Side chains at the interface of a RecX minibinder

We started with an 81-residue minibinder that rested its second and fourth helices against a mostly helical surface of the regulatory protein RecX, from a Gammaproteobacteria bacterium. Every structure and every effect on binding described here was computed, not measured.

The target sequence: MKILDEPKAIRLKIMDFLSRREHSSKEIFQKMSQRVESKELLEDSINELVEDGLLSDERFAESYFQSRKNRGFGPLRIKNELIQRGVKESIFNSIQADTEWSFYALEVLEKKTNGKKPEEMKEILKLKKFLNYRGFEFEDIDKAFSMLNKENL

The starting design: SEKEELRKEVKEILKKEDITMEEASEFLHAARKGVVTKEELEEFIKNLAKRIEKAKSEGDYPLARILGRYLGSLLRQLKKM

Predicted structure:
């Protein structure tokens, strides 16, 4: 592993990561921290790239959000994952503002049940716990069950 | 001086048709340091846009994407002038 000690080399290595996908500032810092002689130079390089718009928590968050949503995860889980990766909660709130989560909860529910309406209360409670583990709120889970029951009747 | 070295790099990069990520990075750095004229910045932006289209036509979408990020940053520098 080559240790980088010049701002030019640090910037180019960061851009090498960014050429493959978006990253958060925190993610870049973590990946770079053992690759640099000076963490101060790393912070300066990160700040420069943010100022230039080359490194963007907003773009990272949008990409991450879409990927996780498409894999069947709900807003509570995605929010926590983004916060852990250094993304401000306000960025998450803006990104998800127009998302109807009950619809996505329904999609996950339909796949889990193969579209069949669960009849036993014990099974229903297990499915609600599963959707909550996926990060869906109970209001959206209840709406998803209501929609599933309506469509199958 | 540092500005004199950046000035020389700007002139060399403006001659290039086959712009690399490193050259785009150096040009943006020079522009931030104020050693690039408005006309030179406009010329480089046109050259970079052409290179991006060439990368797309060659199927080099990773290069096109990253050069596109530099293009956006250079346009922001142009607005400041």
């Amino acid at each position: 592993m080559k240790i980088l000690d010049e701002p030019k080399a640090i910037r180019l290595k960061i851009m090498d990561f960014l050429s493959r996908r978006e990253h958060s500032s925190k993610e870049i810092f973590q990946k770079m921290s053992q690759r640099v002689e000076s963490k101060e130079l790393l912070e300066d390089s990160i700040n420069e790239l943010v100022e230039d718009g080359l490194l963007s928590d907003e773009r990272f968050a949008e990409s991450y959000f879409q990927s996780r949503k498409n894999r069947g995860f709900g807003p509570l889980r995605i929010k926590n994952e983004l916060i852990q990766r250094g993304v401000k909660e306000s960025i998450f709130n803006s990104i998800q503002a127009d998302t109807e989560w009950s619809f996505y909860a329904l999609e996950v529910l339909e796949k889990k049940t193969n579209g069949k309406k669960p009849e036993e209360m014990k099974e229903i409670l297990k499915l609600k716990k599963f959707l909550n583990y996926r990060g869906f709120e109970f209001e959206d889970i209840d709406k998803a069950f209501s929609m599933l029951n309506k469509e199958n009747l | 001086s540092e500005k004199e070295e950046l000035r020389k790099e700007v002139k060399e990069i403006l001659k290039k048709e086959d712009i690399t990520m490193e050259e785009a990075s150096e040009f943006l750095h020079a522009a931030r340091k104020g050693v690039v004229t408005k006309e030179e910045l406009e010329e480089f932006i046109k050259n970079l846009a052409k290179r991006i289209e060439k990368a797309k036509s060659e199927g080099d979408y990773p290069l096109a994407r990253i050069l596109g990020r530099y293009l956006g940053s250079l346009l922001r520098q142009l607005k400041k002038m």

Along the binder's second helix, Met21, Glu22, Glu26 and His29 lay against the target's Met15, Leu12, Lys8 and Arg11, respectively, while Leu28 and Arg32 met its Asp52. From the fourth helix, Arg65, Ile66, Arg69, Tyr70 and Ser73 covered a patch that included the target's Met15, Ser19, Glu22, Asp52 and Leu54. Each step made one edit to the best design so far, which I'll call the parent sequence.

The first edit, I66H, replaced an isoleucine lying against the target's Met15 and Ser19. It ranked far worse, and the model found no reliable placement for the binder. Perhaps this spot could not accommodate a rigid, polar ring.

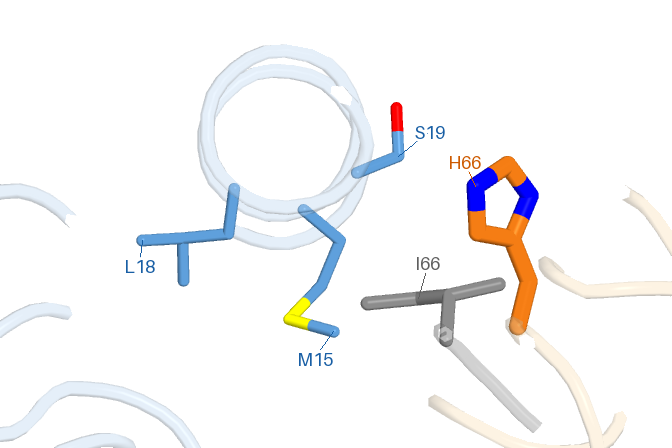
I66H beside target Met15, Leu18 and Ser19, with the old side chain gray, the new one orange and target residues blue. Here and below, any dashes link polar atoms that lie close in one sampled model; the text follows the consensus of the predictions, so the two can differ.

Next, M21L changed the methionine that touched the target's Met15. By the model, this variant was less likely to bind, and its pose was uncertain. Leucine is also hydrophobic, so its shorter, branched shape was the probable difficulty.

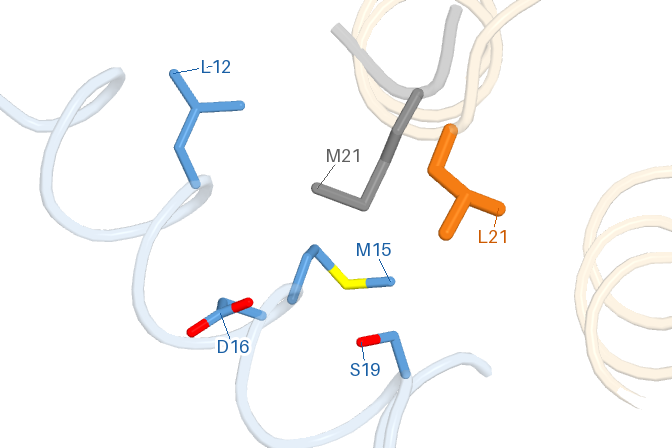
M21L with target Leu12, Met15, Asp16 and Ser19.

S25E replaced a serine that only grazed the target's Arg11 and Leu12. The design ranked far better and became the parent sequence. Glutamate packed against both residues and formed a salt bridge with Arg11, while the binder's His29 lost its contact there. Added reach and a complementary charge probably both helped.

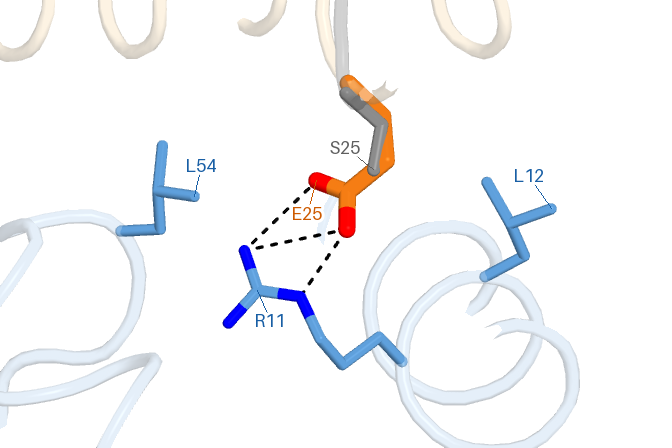
S25E with target Arg11, Leu12 and Leu54.

With Glu25 in place, R65K altered an arginine that hydrogen-bonded to the backbone of the target's Leu18 and Ser19 and paired with its Glu22. This step ranked worse. Lysine kept the positive charge but held no lasting contact, suggesting that arginine's length and several hydrogen-bond donors mattered.

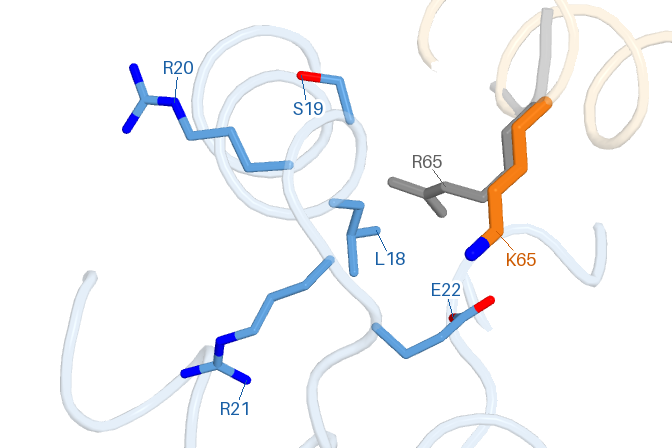
R65K with target Leu18, Ser19, Arg20, Arg21 and Glu22.

E25Q then changed the glutamate that lay against the target's Leu12 and bridged to its Arg11. The model judged it far less likely to bind and could not place it with confidence. Glutamine is nearly the same size but neutral, which points to charge as a major part of Glu25's contribution.

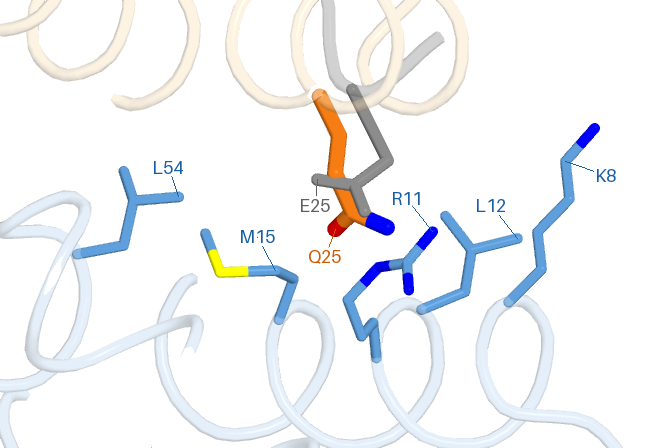
E25Q with target Lys8, Arg11, Leu12, Met15 and Leu54.

E22Q made the same exchange at the binder's Glu22, which leaned on the target's Leu12. The ranking hardly moved, and the parent sequence stayed. Glutamine still touched Leu12, so that contact apparently needed no charge.

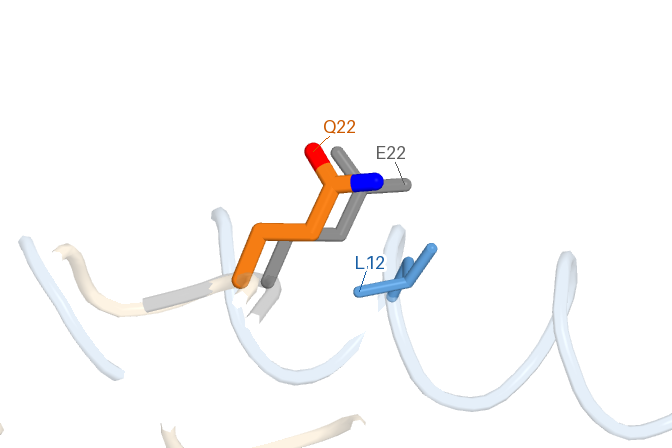
E22Q on the binder, with target Leu12.

M21E returned to the methionine resting on the target's Met15. It ranked far worse, with no dependable pose. A carboxylate is costly to strip of water, and the target's methionine presumably offered nothing in compensation.

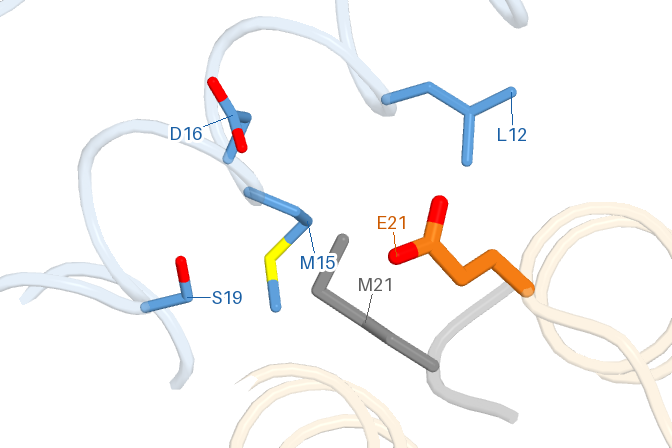
M21E with target Leu12, Met15, Asp16 and Ser19.

On the fourth helix, R76Y replaced an arginine that donated a hydrogen bond to the backbone of the target's Glu51. Binding became less likely, by the model. Tyrosine found no stable partner, and the binder's Glu22 also slipped off the target's Leu12. The stiff ring probably could not reach the backbone as the flexible arginine had.

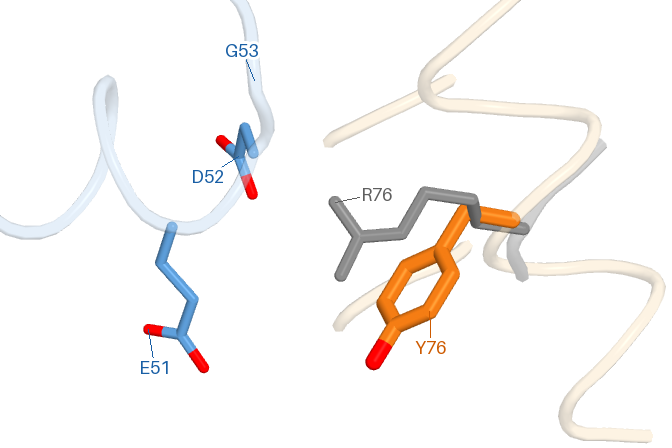
R76Y with target Glu51, Asp52 and Gly53.

Y70L exchanged a tyrosine that spanned the target's Met15 and Leu54. The result ranked worse. Leucine kept only Leu54, although new contacts appeared elsewhere, including the binder's Glu25 against Met15. It seems the larger ring was better at covering both hydrophobic residues at once.

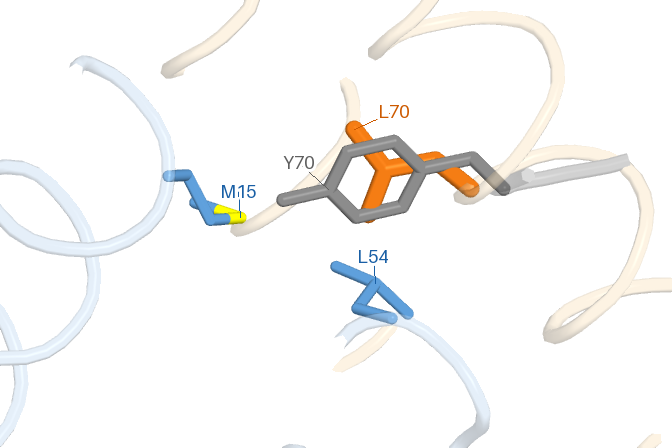
Y70L with target Met15 and Leu54.

E22H revisited the binder glutamate lying on the target's Leu12. By the model, it was about as likely to bind as the parent sequence, and it was not carried forward. Histidine preserved the contact, suggesting that quite different side chains could serve here.

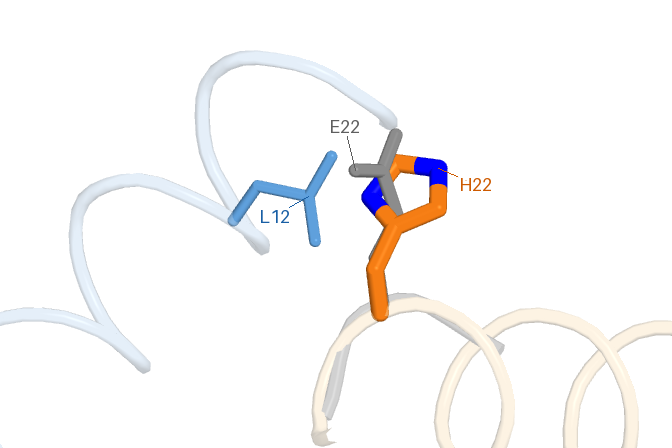
E22H on the binder, with target Leu12.

Then came L28D, at a leucine packed against the target's Asp52. This variant ranked far worse, and no clear binding arrangement emerged. The likely reason was that it set one negative charge beside another while removing nonpolar surface.

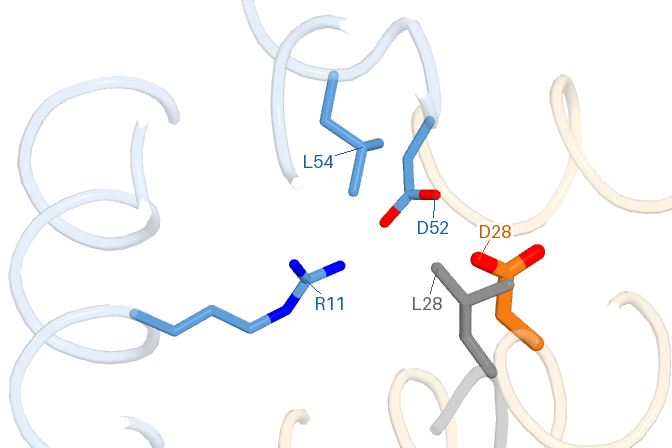
L28D with target Arg11, Asp52 and Leu54.

R65E replaced the arginine that engaged the target's Glu22 and the backbone of its Leu18 and Ser19. The model made this design far less likely to bind. Those interactions vanished, and the new glutamate sat close to the target's Glu22. Repulsion on top of lost hydrogen bonds would explain why it fared worse than lysine.

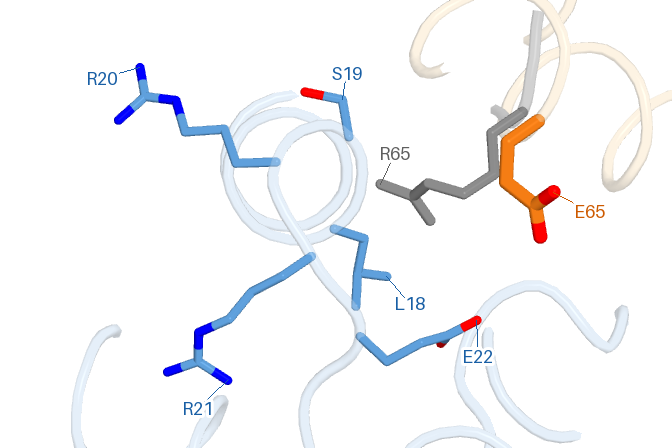
R65E with target Leu18, Ser19, Arg20, Arg21 and Glu22.

E26D shortened a glutamate that formed a salt bridge with the target's Lys8. It ranked better, so Asp26 joined Glu25 in the parent sequence. Aspartate retained the bridge, and the binder's Glu22 now packed against Lys8 too. The shorter side chain may have held the lysine in a more favorable position.

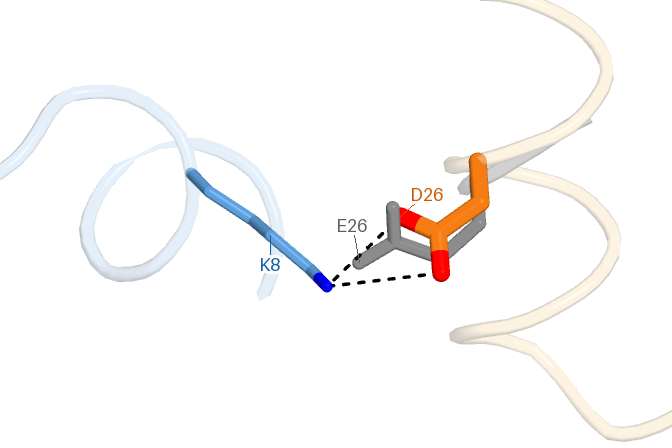
E26D with target Lys8.

I66G removed the side chain of an isoleucine that by now touched the target's Met15, Leu18 and Ser19. The variant was more likely to bind, by the model, and became the parent sequence. Glycine itself scarcely reached the target. However, the binder's Arg69 gave up packing on the target's Arg59, settled against Met15 and Leu18, and hydrogen-bonded to the Leu18 backbone. Glycine probably made room for this neighbor, which histidine would not have done.

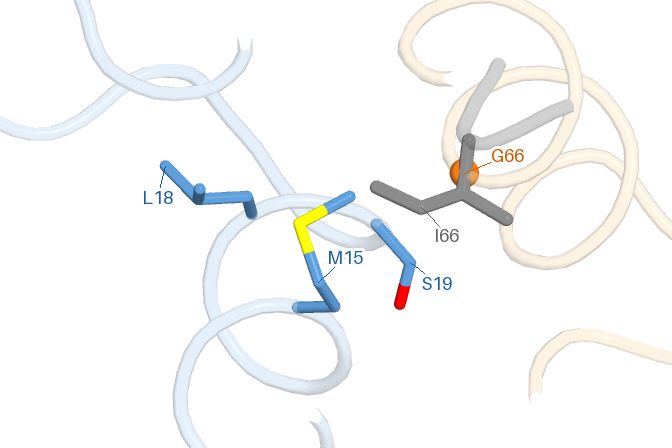
I66G with target Met15, Leu18 and Ser19.

A31V enlarged an alanine that had no persistent contact with RecX. The ranking was essentially unchanged, and alanine stayed. Valine did not engage the target either, presumably because the position lay outside the interface.

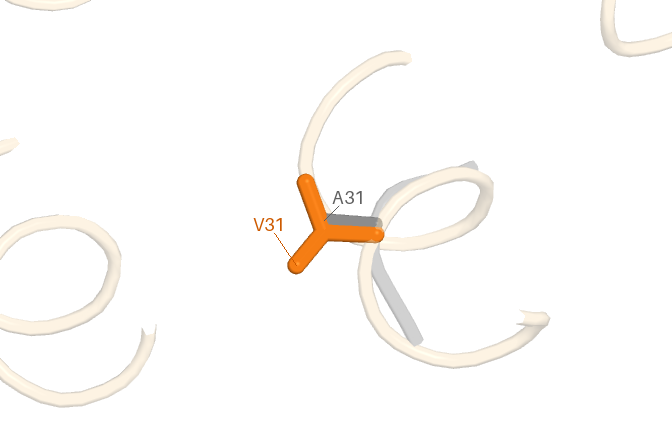
A31V, with no target residue near enough to be drawn.

S73K replaced a serine that hydrogen-bonded to the backbone of the target's Asp52 and touched its Leu54. It ranked far worse, leaving the model unsure where the binder sat. Lysine was probably too long for a position so close to the target's backbone, even with an acidic residue nearby.

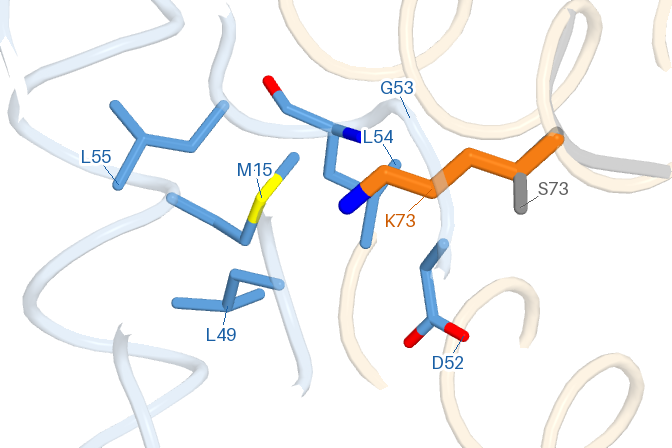
S73K laid onto the pose of the parent sequence, with target Met15, Leu49, Asp52, Gly53, Leu54 and Leu55.

The best design overall carried S25E, E26D and I66G. It ranked far better than the start, and its interface was predicted with confidence.

Its sequence: SEKEELRKEVKEILKKEDITMEEAEDFLHAARKGVVTKEELEEFIKNLAKRIEKAKSEGDYPLARGLGRYLGSLLRQLKKM

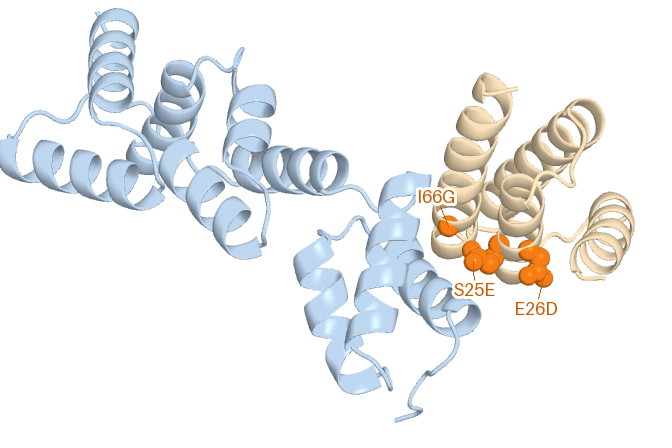
The whole final complex, with the target pale blue, the binder pale orange and the side chains that differ from the start as orange spheres.

So what did this target want from a binder? On the second helix, the predictions favored acidic side chains facing the target's basic ones: glutamate at 25 for Arg11, and aspartate over glutamate at 26 for Lys8. They favored the binder's Met21 and Tyr70 around the target's Met15, with the tyrosine also covering Leu54, and leucine was a poorer substitute at both positions. Beside the target's Asp52 they preferred the binder's Leu28 to an acid. The binder's Arg32 bridged to the target's Glu48 and Asp52, though no step tested it.

On the fourth helix, the predictions favored hydrogen bonds to the target's backbone, from arginines at 65 and 76 and a small serine at 73, along with glycine at 66, which appeared to let Arg69 join in. Binder positions 22 and 31 tolerated what was tried. The things to avoid, by the model, were negative charge at 21, 28 or 65, loss of the charge at 25, lysine at 65 or 73, and a ring such as histidine at 66 or tyrosine at 76.